A tryptophan, set among tyrosines and bordered by an acidic loop, marks the site addressed here on a bacterial SRPBCC family protein. The binder is an 88-residue minibinder. Nothing has been measured: both the structures and the effects of substitutions are computed predictions.

Target sequence: MRQPTGKVEKTSTGADLVIERRFKGTLEEVWESVTNSESTARWIGPWRGEPGVGKTVVLTMSFEDGAPDDEMRIEACDPPHHLAVRSFGQYAVFLEVTLKEVAAGEVLMHFVHHVDQPEMVGDYGAGWEYYLDRLVASRDDSPMPTFDEYYPGQKAYFTNQLE

Starting binder: MSERYRRLVRKVLRHLPVEPPEPEEDEAERIFQAALQALEEADDPDATAADAFRLIMRYLKERGYRVNMPFFTGSIIAKLEEEEAEEQ

A model of the two together, with the target as the first chain:
């Protein structure tokens, strides 16, 4: 059973779901794991299209049923430190990743999902714990976690933080 | 059987935001009929709502529909399974 780590912080418009992970490597190496399509293909899915702030790329969610495409507009991109992306529609997300070198060869990732529908934090929390652990596993070729290790068991941990 | 498939399509489309490849008159009806055709072609009398979700999503994507899903289809499938169990 995987233990959840994320935090839920109430905001004026909803909630912020915050998860941190630590990585061995340089900022540029971790940035590549998050942004290079061949790298993302290993943990969440490949993407295509012309990247750039204000541009929209298409992420194929390879590990979801039906491998749906998700159009993501790049809201901010400051390599190798900060990426913000937004999708649109019924299940739209707004995500930010910040990378910071905290010691030589050690990078802290600060991941934020800005949640408009606070009742979804349990689903999103369990889901992002899963995908961020896949990211960790993708970098050292360790075995991938399975979704059943997170969902639905971790939902209450996140929803209880809203009271 | 056809009425069962129609019920499954309605359940799935409540959770599946779909856009056609080009704007169409009667878009909602055309999406419904395409989703129904996916189930009719598979013709699985034991298909669950989760099976229908997977079939419909694949079928529509192959035909150029845009299916902008959140990243966790597992939570949608779990909801469909709960709804189906409550009907039993």
């Amino acid at each position: 059973m995987r233990q959840p780590t994320g935090k839920v912080e109430k905001t004026s418009t909803g909630a912020d779901l915050v998860i941190e992970r630590r990585f061995k490597g340089t900022l540029e190496e971790v940035w590549e794991s998050v942004t290079n399509s061949e790298s993302t293909a290993r943990w969440i899915g490949p993407w295509r299209g012309e990247p750039g702030v204000g541009k929209t790329v298409v992420l194929t969610m390879s590990f979801e049923d039906g491998a749906p495409d998700d159009e993501m507009r790049i809201e901010a991109c400051d390599p190798p430190h900060h990426l913000a992306v937004r999708s649109f529609g019924q299940y739209a997300v707004f995500l930010e990743v910040t990378l910071k070198e905290v010691a030589a060869g050690e990078v802290l990732m600060h991941f934020v999902h800005h949640v408009d529908q606070p009742e979804m934090v349990g689903d999103y929390g369990a889901g992002w714990e899963y995908y961020l652990d896949r990211l960790v596993a993708s970098r050292d070729d360790s075995p991938m976690p399975t979704f059943d290790e997170y969902y639905p068991g971790q939902k209450a941990y996140f929803t209880n933080q809203l009271e | 059987m056809s009425e069962r498939y129609r019920r499954l399509v309605r359940k799935v489309l409540r959770h599946l935001p779909v856009e056609p490849p080009e704007p169409e008159e009667d878009e909602a009806e055309r999406i419904f009929q395409a989703a129904l055709q996916a189930l009719e072609e598979a013709d699985d009398p034991d298909a669950t709502a989760a099976d229908a979700f997977r079939l419909i999503m694949r079928y529509l994507k192959e035909r150029g529909y845009r299916v902008n899903m959140p990243f966790f289809t597992g939570s949608i499938i779990a909801k469909l399974e709960e709804e189906e169990a409550e009907e039993q």

At the start, binder F71 and F72 reach from a loop to that tryptophan, target W128, while the binder's third and fourth helices meet the target stretch from E64 to D69. Each mutant is compared with its parent, the best design so far.

The first mutant combines P70→G, S75→D and I77→E. Loop residue P70 rests on target Y91; in the fourth helix, S75 meets target D123 and Y151, and I77 meets target D65. The predicted effect on binding is strongly unfavorable, and the parent stays. The model cannot place this mutant reliably. New carboxylates beside target aspartates and a more flexible loop are plausible causes, but cannot be separated.

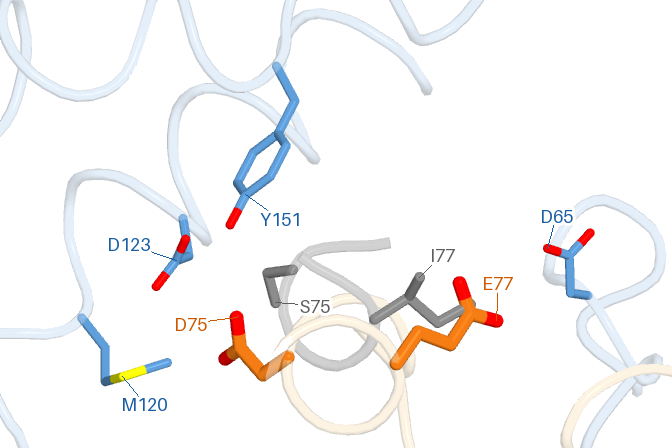
S75→D and I77→E near target D65, D123 and Y151, with old side chains gray, new ones orange and target residues blue. Throughout, dashed lines are the polar contacts of just the one model drawn; the text counts only contacts that most of the models share.

In the next mutant, H15→Y alters a first-helix residue that grazes target Y91, and S75→M replaces the serine against target D123 and Y151. With these substitutions predicted affinity rises, and both are kept. Y15 stays marginal, while M75 retains the serine's partners and adds target M120. The longer nonpolar side chain is the likelier contributor, though neither change is tested alone.

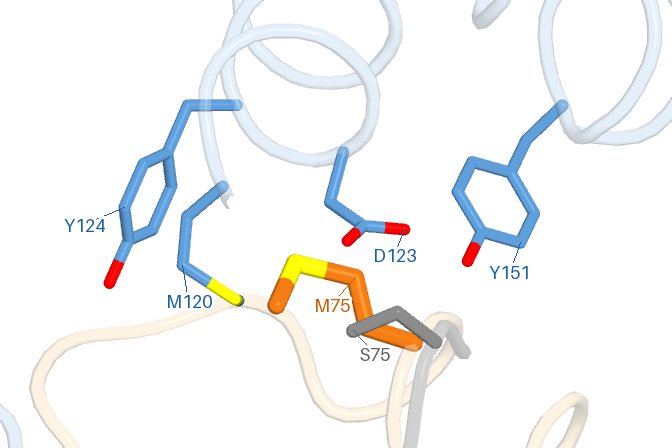
S75→M with target M120, D123, Y124 and Y151.

P17→E replaces a first-strand proline lying against target Y91. Against the parent, the advantage in predicted binding goes to the mutant by a wide margin, and E17 is carried forward. The glutamate hydrogen-bonds to the backbone of target Q90, and binder T73 now also leans on target D65. The gain probably reflects a polar anchor that proline's ring cannot supply.

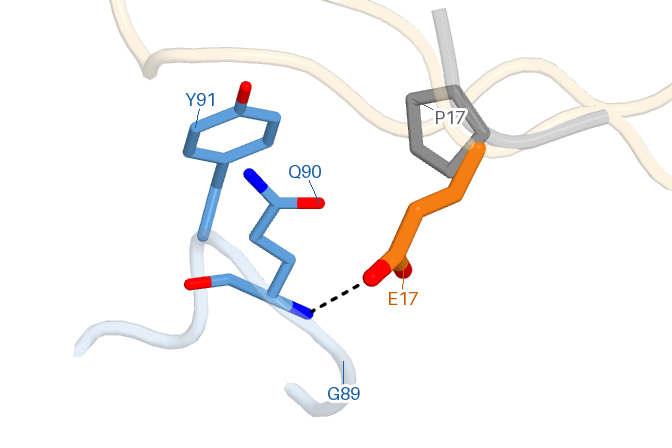
P17→E with target G89, Q90 and Y91.

M69→L changes a loop residue that sits on target P68. The computed effect on binding is about neutral, so M69 remains. Leucine only brushes target P68 and Y91, which suggests that the methionine's closer packing contributes little.

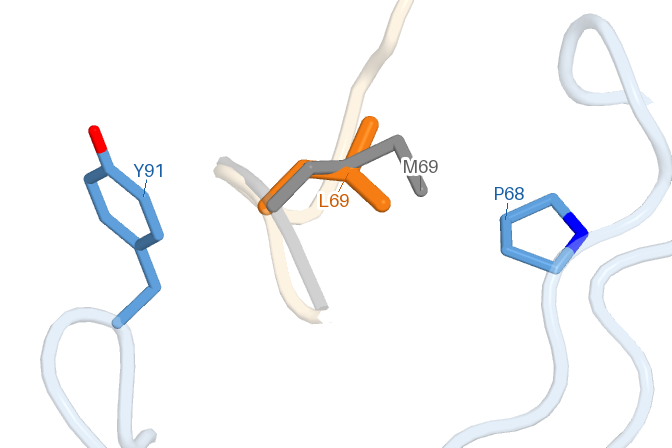
M69→L with target P68 and Y91.

T73→I falls at the start of the fourth helix, where threonine lies against target E64 and D65 and hydrogen-bonds to both. With this substitution modelled affinity falls steeply, and T73 is retained. Isoleucine keeps the packing and the main-chain bond to target E64, and reaches target P68, but the other hydrogen bonds disappear. Binder K61 also loses its salt bridge to target D69. The acidic loop seems to need a hydroxyl here more than extra hydrocarbon.

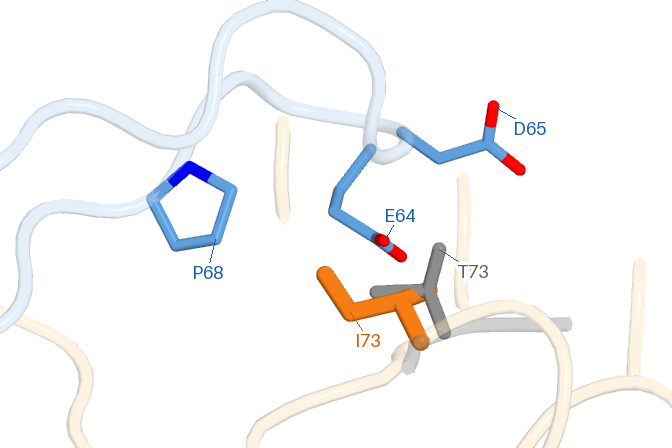
T73→I with target E64, D65 and P68.

F72→I comes paired with A78→G. The loop phenylalanine nestles among target Y124, G127, W128, Y131 and F147, and the fourth-helix alanine touches target Y151. In predicted binding the parent has the advantage, and it stays. I72 picks up target E64 but leaves target Y124 and W128, while G78 has no lasting contact. Poorer filling of the aromatic pocket may be responsible, as may glycine's tendency to loosen a helix.

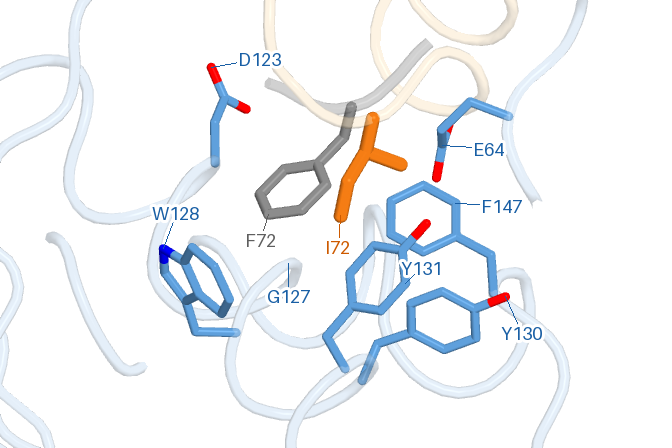
F72→I with target E64, G127, W128, Y131 and F147.

E17→T shortens the strand residue bonded to the backbone of target Q90. The predicted effect is probably unfavorable for binding, and E17 is kept. Threonine still hydrogen-bonds to target Q90, but no longer to its backbone, so glutamate's reach or charge may suit the position better.

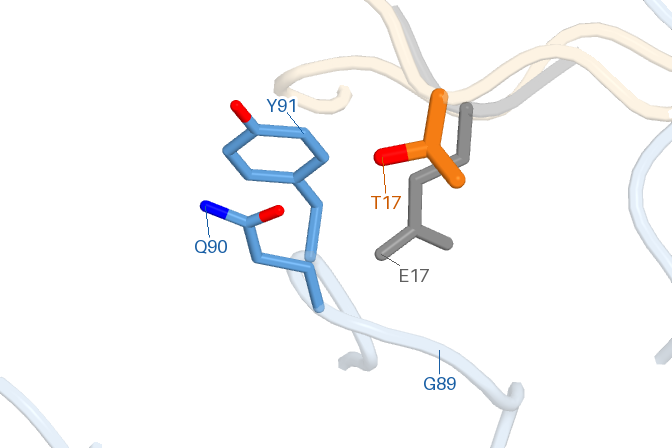
E17→T with target G89, Q90 and Y91.

F53→Y adds a hydroxyl to a third-helix ring that skims target D65, and M75→W enlarges the residue against target M120, D123 and Y151. So modified, the binder drops sharply in expected affinity, and neither substitution is adopted. W75 keeps the same partners and Y53 settles onto target D65, while binder T73 loses its packing and a hydrogen bond there. Tyrosine may be displacing the threonine, although tryptophan's bulk could also cost something.

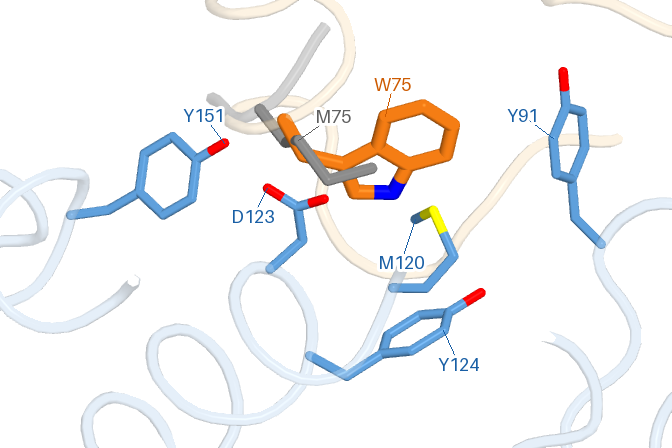
M75→W with target M120, D123, Y124 and Y151.

E17→P restores proline at the position bonded to the backbone of target Q90, and M57→F replaces a third-helix methionine resting on target P68. The comparison of predicted binding heavily favors the parent, which stands. P17 lies against target Q90 and Y91 without the hydrogen bond, F57 still meets target P68, and binder T73 loosens its hold on target D65. Reversing the earlier gain at position 17 could explain much of this, leaving phenylalanine's share unknown.

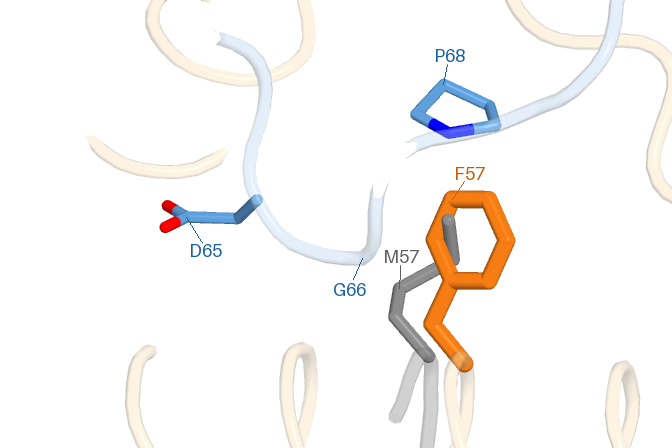
M57→F with target D65, G66 and P68.

M57→V, N68→R and F71→K arrive together. M57 sits on target P68, second-strand N68 lightly touches target D70 and Y91, and F71 contacts target M61 and W128. The modelled effect on binding is favorable, and this mutant becomes the parent. V57 covers target G66 and P68. R68 forms a salt bridge with target E71 and lies on target F88, while K71 pairs with target D70 and lies along target Y124. Long basic side chains plausibly suit a surface where acids adjoin aromatic rings, though no single substitution can take the credit.

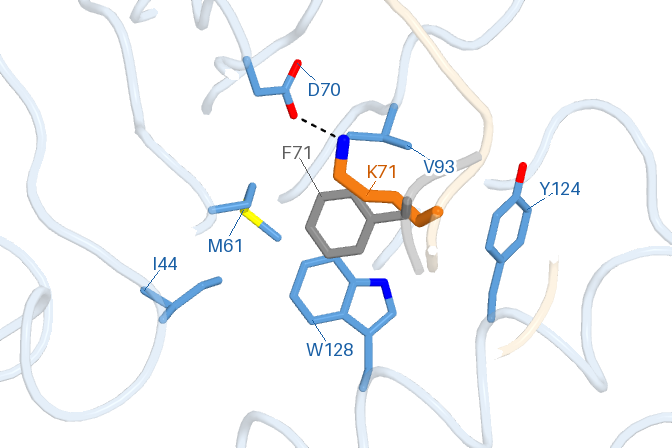
F71→K with target M61, D70, Y124 and W128.

R14→E reverses a first-helix charge at the fringe of target Y91, and Y59→R changes a third-helix residue with no persistent target contact. Through these substitutions predicted affinity holds roughly steady, and the parent is unchanged. Neither new residue gains a partner, so both probably lie too far out to matter much.

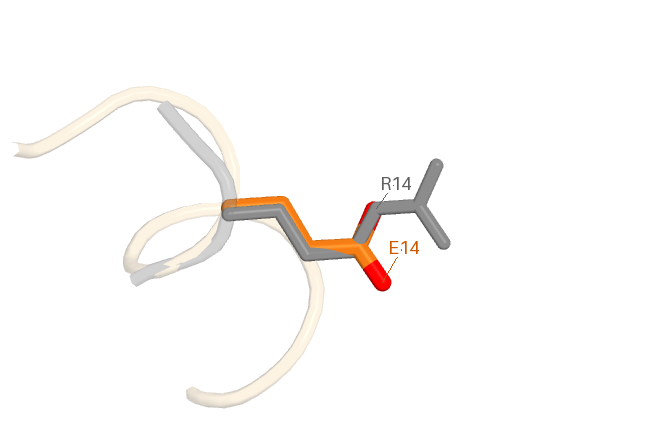
R14→E, with no target residue close enough to draw.

Another mutant carries R66→Q, F72→L and G74→N. Second-strand R66 forms a salt bridge with target E71, F72 fills the pocket at target W128, and fourth-helix G74 grazes target E64, D65 and F147. The parent is far ahead in computed binding and is retained. The binder shifts position: Q66 disengages, L72 touches only target Y91 and Y124, and E17 lets go of target Q90 and Y91. N74 makes new hydrogen bonds along target F63 to D65, apparently too little to offset the lost anchors.

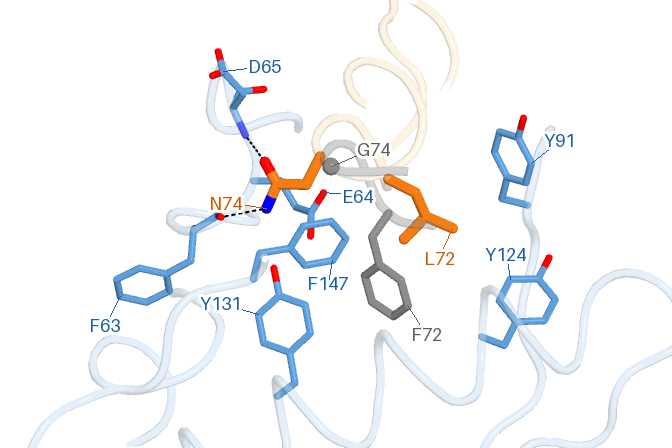
F72→L and G74→N with target F63, E64, D65, Y91, Y124 and F147.

V18→P affects a first-strand residue with no stable target partner, and I77→V trims the side chain against target D65. The expected effect on binding is very unfavorable, and both are dropped. Neither new residue holds a contact, and binder F72 slips off target E64 and F147. Proline may distort the strand beside binder E17, or the shorter valine may let the fourth helix resettle; the contacts do not decide between these.

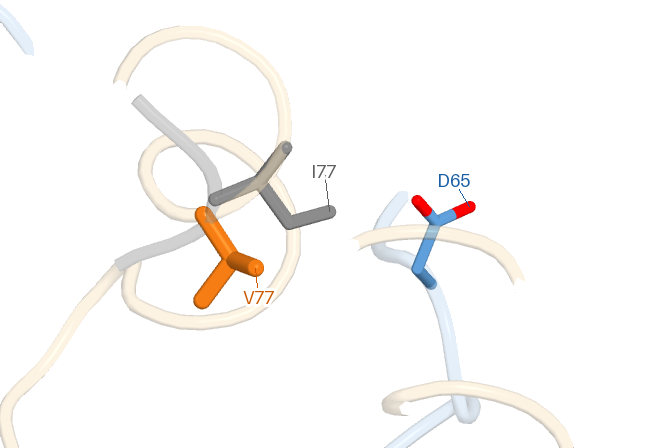
I77→V with target D65.

R68→A removes the side chain that pairs with target E71 and lies on target F88. With this change alone, predicted affinity falls, so R68 stays. Alanine merely brushes target Y91, and binder R58 and R66 lose some packing too. This supports a contribution from the arginine in the earlier triple mutant.

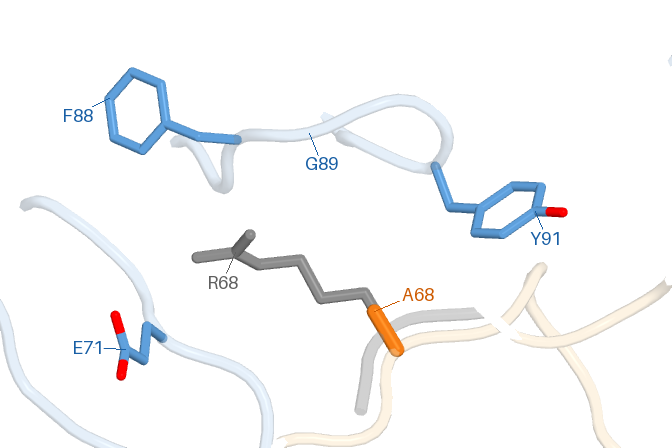
R68→A with target E71, F88, G89 and Y91.

E17→R reverses the charge against target Q90 and Y91, while T73→G strips the side chain bonded to target E64 and D65. Set against the parent, the mutant is at a large disadvantage in modelled binding and is not kept. R17 retains only packing on target Y91, and G73 only a main-chain bond to target E64. Both lost anchors probably count, in line with the single substitutions at these positions.

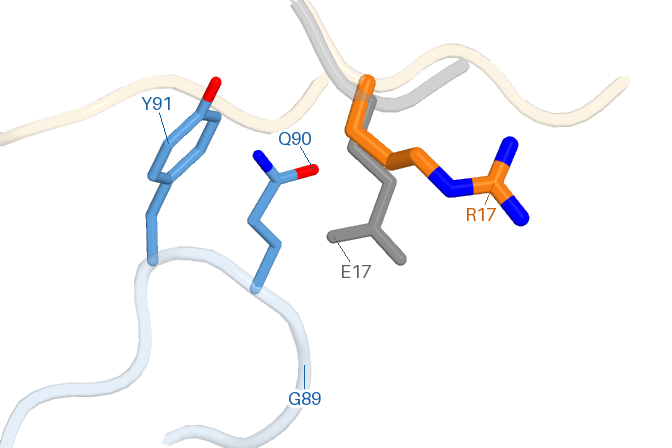
E17→R with target G89, Q90 and Y91.

F53→Y is now made alone, in a parent whose phenylalanine rests on target D65. The predicted effect is unfavorable for binding, and F53 remains. Tyrosine scarcely reaches that aspartate, binder T73 and I77 lose their packing on it, and T73 loses a hydrogen bond as well. The threonine suffers the same losses in both Y53 mutants, suggesting that the added hydroxyl disturbs the arrangement around target D65.

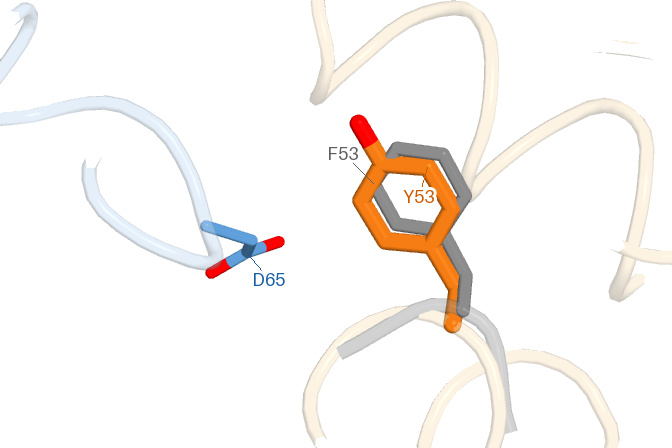
F53→Y with target D65.

The best design overall carries H15→Y, P17→E, M57→V, N68→R, F71→K and S75→M. It is predicted to bind far better than the starting binder, and its interface is modelled with confidence.

Final binder: MSERYRRLVRKVLRYLEVEPPEPEEDEAERIFQAALQALEEADDPDATAADAFRLIVRYLKERGYRVRMPKFTGMIIAKLEEEEAEEQ

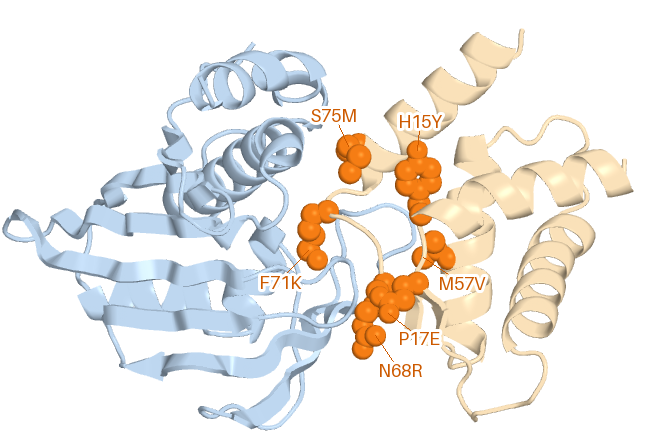
The final complex, with the target pale blue, the binder pale orange and side chains that differ from the start as orange spheres.

The predictions favor a binder that surrounds an aromatic anchor with well-placed polar groups. Phenylalanine at position 72 fills the pocket around target W128, though its replacements are tested only alongside other changes. Single substitutions support a small hydroxyl-bearing threonine at 73 for target E64 and D65, glutamate at 17 for the backbone of target Q90, arginine at 68 for target E71 and F88, and phenylalanine over tyrosine at 53.

With less direct support, they favor basic binder residues facing the target's acids, as K61, R66 and K71 do, along with methionine at 75 and isoleucine at 77 for packing. Binder positions 14, 59 and 69 tolerate the changes tried. The changes to avoid are removing or disturbing the hydroxyl at 73 and giving up the anchors at 17 and 68. On the evidence of combined mutants, an aliphatic residue at 72, acids at 75 and 77, and proline at 18 are also best avoided.